User: Which surface of the target does this nanobody cover? The target is a MerR family transcriptional regulator from Actinomycetes, possibly just one domain.

Target: MLSIGEFARLAGVSVRMLRHYDRLGLLRPERVDLHSGYRRYAAAQLERANQLVALKDLGFTLEQVGVLLDDGVDAAARD

Starting nanobody: QVQLQESGGGLVQTGGSLRLSCKASGRTGPIILIAWSRQAPGKQREFVASIESRSGRTYYSGSVKGRFTVSRDNAKETVYLQMNDLKPEDSAVYYCAALARGPRGYVSPKLLYWGRGTQVTVSS

Backbone model:
Amino acid sequence: MLSIGEFARLAGVSVRMLRHYDRLGLLRPERVDLHSGYRRYAAAQLERANQLVALKDLGFTLEQVGVLLDDGVDAAARD
Amino acid sequence: QVQLQESGGGLVQTGGSLRLSCKASGRTGPIILIAWSRQAPGKQREFVASIESRSGRTYYSGSVKGRFTVSRDNAKETVYLQMNDLKPEDSAVYYCAALARGPRGYVSPKLLYWGRGTQVTVSS
Repeated sequence: MLSIGEFARLAGVSVRMLRHYDRLGLLRPERVDLHSGYRRYAAAQLERANQLVALKDLGFTLEQVGVLLDDGVDAAARD
Repeated sequence: QVQLQESGGGLVQTGGSLRLSCKASGRTGPIILIAWSRQAPGKQREFVASIESRSGRTYYSGSVKGRFTVSRDNAKETVYLQMNDLKPEDSAVYYCAALARGPRGYVSPKLLYWGRGTQVTVSS
């Protein structure tokens, strides 16, 4: 499990952007510690983060990214 | 590295049609997605249409749905954008982009490759 800071560095995004993705439901932490409130990310979630960054660079809105990742891009990425 | 070359842009009257082509050459890994984006002066780049390499599934922005069609000719390694019923608001530089698969199946921003763009101008 990775801290939000460690995950942000590996994904190449800001911590603020990760919190934004969490709020929008685009990329939620694997776990949130009930006592401390720390967000914990699995290394496997880096694939989703990289997809979000790439689709945003193509000019998709975050709403469009959500639709694509639910419907098609995740399936293509698993091939 | 992937290199992308767009063609087919030009000047057309409102209601007209154009067909853009995007030819891919070179490789660093399998291509996951080919997309068309466009950018008008003073505006942010916006998504237009895309096609997934394996499934062939297509996606369109709301502003072009029903008017534009993306397709792929695998034998020619070319993706097309058929643009019908063009409007002045479609005027922009159109870019194709390729999203390639990184090592071990991960997608990475550094595997996103852009073409040089082709101008489309729709007159009133």

Expert: It covers the target's helical stretch from N50 to L58, the adjoining G59 and F60, and residues from L68 to the chain's end. Numbering is sequential along each chain, with no antibody scheme. The structures are models, and any gain, loss or preservation of binding is computed rather than measured.

User: What happens with E52→Q and P109→G in the nanobody? E52 in CDR2 rests on target G72, and P109 in CDR3 on target N50 and V53.

Expert: This mutant is expected to enhance affinity and becomes the working design. Q52 hydrogen-bonds to the target's L68 backbone and lies against D71, while G109 only grazes target N50. Removing a negative charge near that aspartate may help, though neither change is isolated.

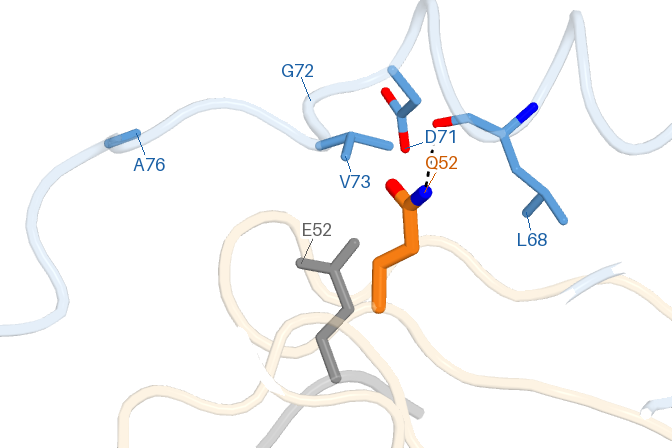
E52→Q, with the old side chain gray, the new one orange, and target residues including L68, D71 and G72 blue. Only one of the repeated predictions is pictured each time, with dashes for its possible hydrogen bonds; the description keeps to bonds found in a majority of the models.

User: And P30→I with R54→S? P30 in CDR1 brushes target D79, and R54 in CDR2 brushes target A76 and A77.

Expert: Affinity is expected to fall, so both are dropped. S54 hydrogen-bonds to target D79, and I30 finds no lasting partner. The nanobody's Q52 and S55 lose their hydrogen bonds to the target, which may outweigh the new one.

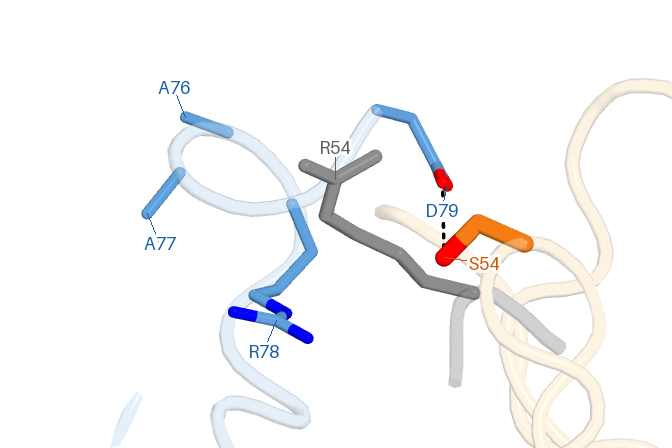
R54→S beside target A76, A77 and D79.

User: How about I32→V and Y59→R? I32 in CDR1 grazes target Q51 and G72, while Y59 in CDR2 leans on target Q64.

Expert: The pair is expected to reduce affinity and is not kept. V32 meets target V73, and R59 forms a salt bridge with target D71. Nanobody Q52 and S55 lose their contacts with that aspartate, so arginine may merely displace other partners.

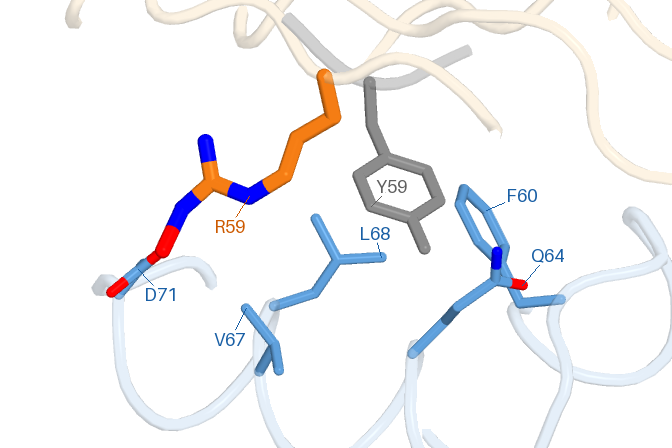
Y59→R near target Q64, L68 and D71.

User: What about G29→F and R101→K? G29 in CDR1 has no stable contact, and R101 in CDR3 lightly touches target E47, Q51, D74, A76 and D79.

Expert: Lower affinity is expected, leaving the working design as it is. F29 gains no partner, K101 only skims target E47, and nanobody G102 loses its backbone hydrogen bond there. Lysine keeps the charge but may bridge these acidic residues less well than arginine's broader tip.

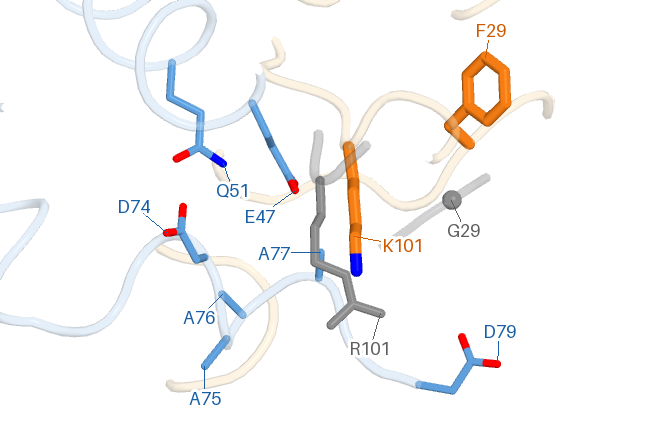
R101→K and G29→F, with target E47, Q51, D74 and D79.

User: Suppose I32→L, L99→F and L112→S come together. I32 skims target Q51 and G72; in CDR3, L99 contacts target Q51 and L55, and L112 target A54 and L58.

Expert: Together they are expected to enhance affinity, and all three carry forward. F99 spans target Q51, A54, L55 and V73, S112 hydrogen-bonds to target D57, and L32 meets target D74. Nanobody L33 also settles onto target F60, L68 and V73. Broader hydrophobic burial probably offsets the hydrogen bonds that nanobody Q52 and S55 lose.

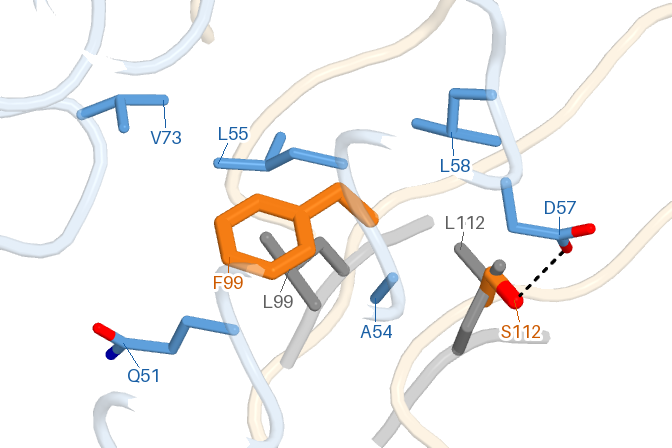
L99→F and L112→S with target Q51, A54, L55, D57 and V73.

User: What if G29→F is paired with P30→I? Neither CDR1 residue now has a steady target contact.

Expert: This combination is expected to enhance affinity, so it joins the working design. F29 remains unpartnered, I30 just brushes target A76, and nanobody R101 loses a salt bridge to target E47. The contacts don't explain the gain.

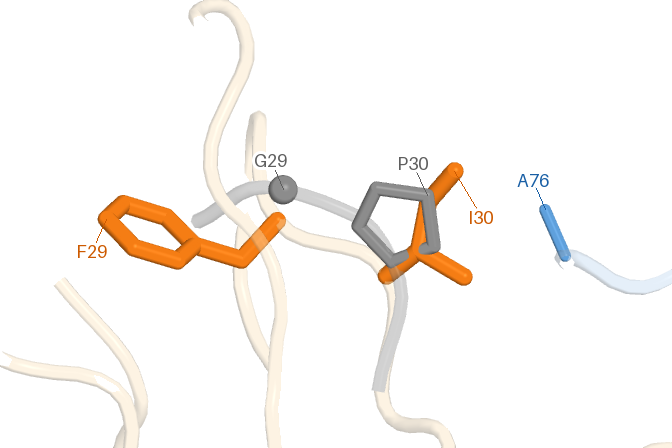
P30→I and G29→F, with target A76.

User: How do S50→F, S108→L and S112→W fare? S50 in CDR2 touches target F60. In CDR3, S108 has a backbone hydrogen bond to target N50, and S112 lies against target A54 and bonds to D57.

Expert: They are expected to reduce affinity sharply and are discarded. No reliable binding arrangement emerges. Three bulky replacements for serine may crowd the interface, but the responsible change is unknown.

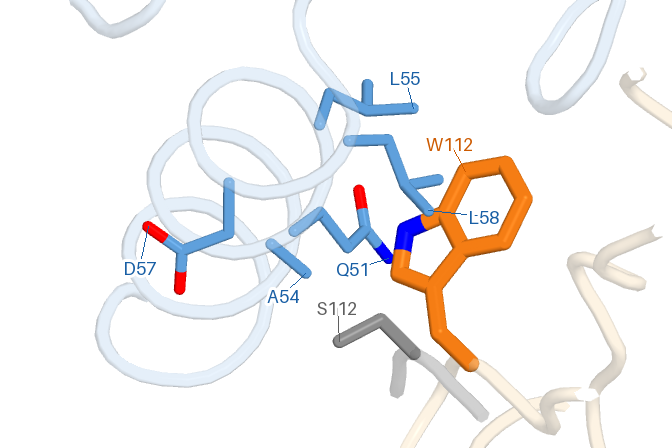
S112→W near target A54, D57 and L58.

User: And L33→Y with R57→K? L33 in CDR1 sits on target F60, L68 and V73, while R57 in CDR2 forms a salt bridge with target D71.

Expert: A large drop in affinity is expected, so neither stays. The complex cannot be modelled with confidence. Tyrosine may be too large or polar for that hydrophobic patch, though the lysine could contribute.

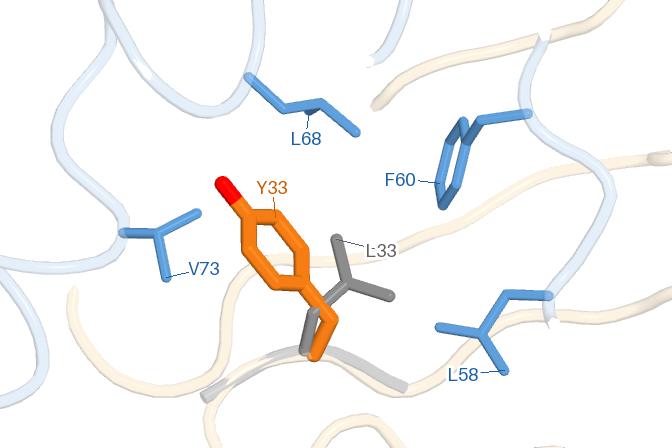
L33→Y with target F60, L68 and V73.

User: What do Y59→F and L111→M do? Y59 now contacts target V67 and L68 and hydrogen-bonds to D71. L111 in CDR3 rests on target N50 and Q51.

Expert: Here the changes are expected to enhance affinity, and both enter the working design. F59 shifts to target Q64, while M111 keeps leucine's partners. The tyrosine's hydrogen bond seems dispensable, and flexible methionine may fit the helix better, but their shares cannot be separated.

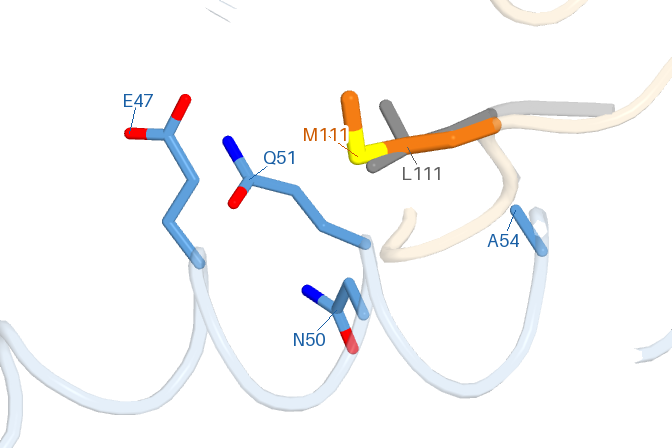
L111→M beside target N50 and Q51.

User: What about L33→Y with S112→G? L33 still covers target F60, L68 and V73, and S112 contacts target A54 and D57.

Expert: This mutant is expected to reduce affinity greatly and is set aside. Its placement on the target is uncertain. Glycine cannot make serine's side-chain hydrogen bond, but two such results with Y33 cast suspicion on the tyrosine.

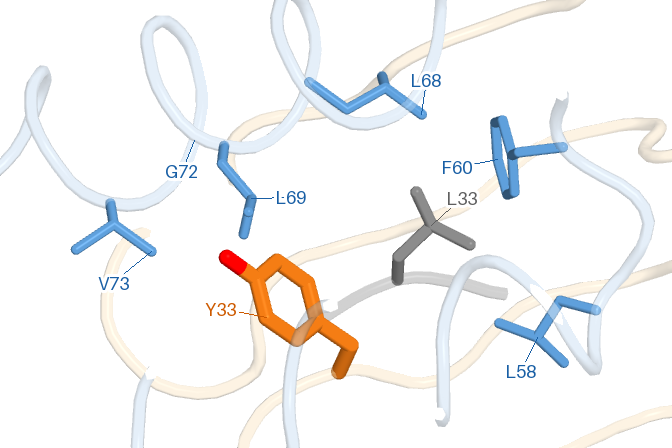
L33→Y among target L58, F60, L68 and V73.

User: And L32→R plus S50→V? L32 lies against target D74, and S50 against target F60.

Expert: Much lower affinity is expected, and the working design stands. The model offers no dependable arrangement. Arginine might seem suited to a nearby aspartate, yet its length, or valine's branching beside target F60, may spoil the fit.

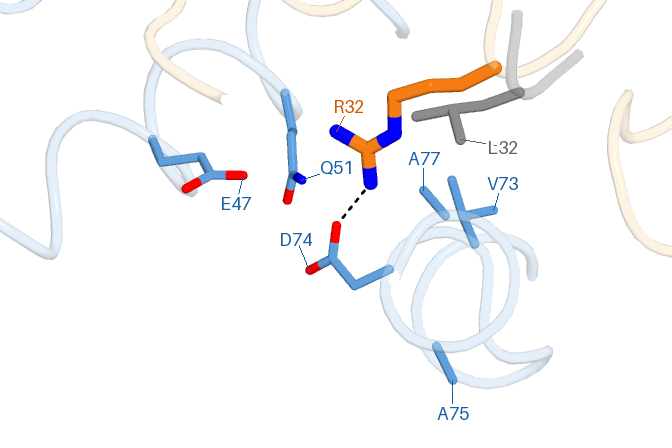
L32→R near target V73, D74 and A77.

User: What about reverting with L32→I and F99→L? L32 touches target D74, and F99 touches target Q51, A54, L55 and V73.

Expert: The reversal is expected to reduce affinity, so L32 and F99 stay. I32 moves to target A77, L99 keeps only target L55, and nanobody L33 loses target V73. The smaller leucine probably leaves space that the ring fills.

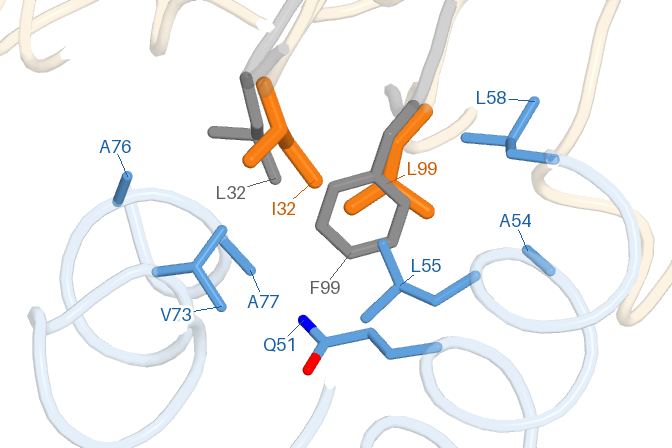
F99→L and L32→I with target Q51, L55, V73 and A77.

User: How about R54→K and R57→T? R54 hydrogen-bonds to the target's A76 backbone and touches A77, while R57 pairs with target D71.

Expert: Affinity is expected to stay about the same, and the working design keeps both arginines. K54 makes a salt bridge with target D79, while T57 loses steady contact. One bridge may replace the other, or these contacts may matter little.

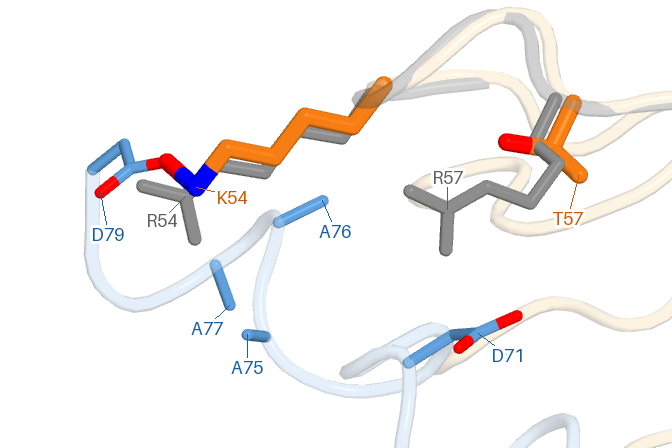
R54→K and R57→T with target D71, A76 and D79.

User: And R54→G with R101→P? R54 holds target A76 and A77. R101 currently shows a salt bridge to target E47 and a hydrogen bond to the target's D74 backbone.

Expert: These are expected to reduce affinity substantially and are not adopted. G54 has no stable partner, and P101 only grazes target R78. Losing two positive charges against an acidic surface is a likely cause, and proline may also distort CDR3.

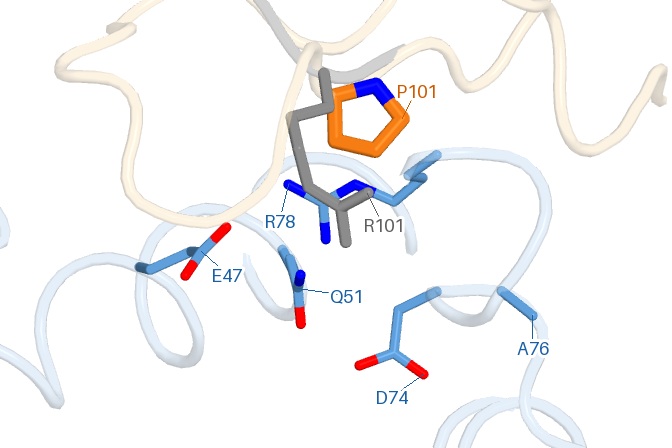
R101→P with target E47, D74 and R78.

User: What happens with A98→K and F99→M? A98 in CDR3 brushes target L58, and F99 covers target Q51, A54, L55 and V73.

Expert: The expected loss of affinity is large, so neither carries forward. Both new residues keep the old partners, leaving the drop unexplained by their contacts. Lysine may be poorly accommodated, or methionine may fill the space less snugly than a ring.

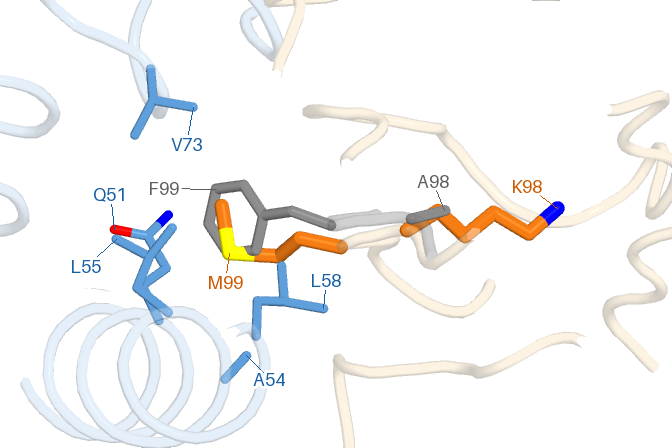
F99→M and A98→K with target A54, L55, L58 and V73.

User: And L33→P with F99→M? L33 sits on target F60, L68 and V73, and F99 on target Q51, A54, L55 and V73.

Expert: This pair is expected to reduce affinity steeply and is dropped. No trustworthy complex is predicted. Both hydrophobic contacts are altered at once, and proline may disturb the backbone.

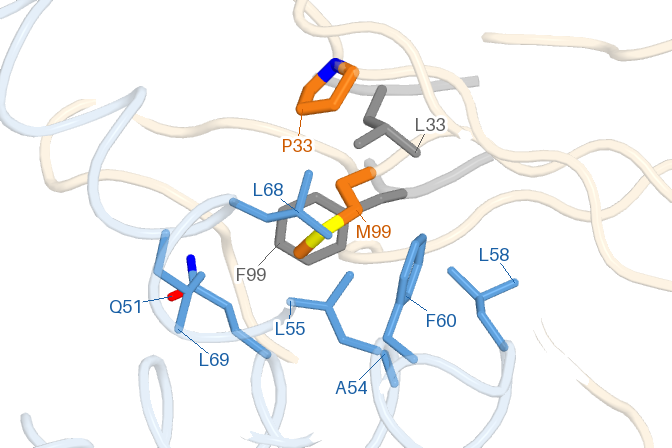
F99→M and L33→P with target L55, L58, F60 and L68.

User: Which design comes out best, and what does this target want?

Expert: The best carries G29→F, P30→I, I32→L, E52→Q, Y59→F, L99→F, P109→G, L111→M and L112→S. It has a confidently modelled interface and is expected to bind far more strongly than the start.

Final nanobody: QVQLQESGGGLVQTGGSLRLSCKASGRTFIILLIAWSRQAPGKQREFVASIQSRSGRTFYSGSVKGRFTVSRDNAKETVYLQMNDLKPEDSAVYYCAAFARGPRGYVSGKMSYWGRGTQVTVSS

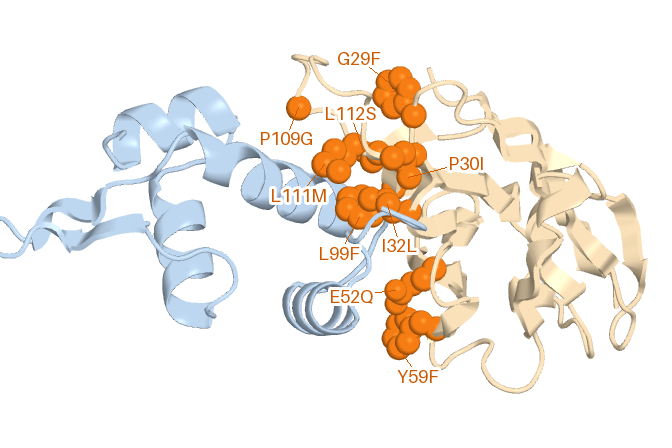
The whole final complex, with the target pale blue, the binder pale orange, and side chains that differ from the start as orange spheres.

The predictions favor a hydrophobic center: nanobody leucine at 33 against target F60, L68 and V73, and phenylalanine at 99 against target Q51, A54, L55 and V73. The nanobody's framework adds F47 on target G59 and F60, and W114 on target L58.

Around this center, they favor nanobody arginine at 101 near target E47, a small hydrogen-bonding residue at 112 facing target D57, small serine at 50, and neutral glutamine at 52. Nanobody positions 54 and 57 appear more tolerant, although both mutants without a positive charge at 54 are predicted to bind less well.

The predictions discourage tyrosine or proline at nanobody position 33, leucine or methionine at 99, replacing R101, and added bulk at 50 or 112. Since every mutant combines changes, each preference remains an inference.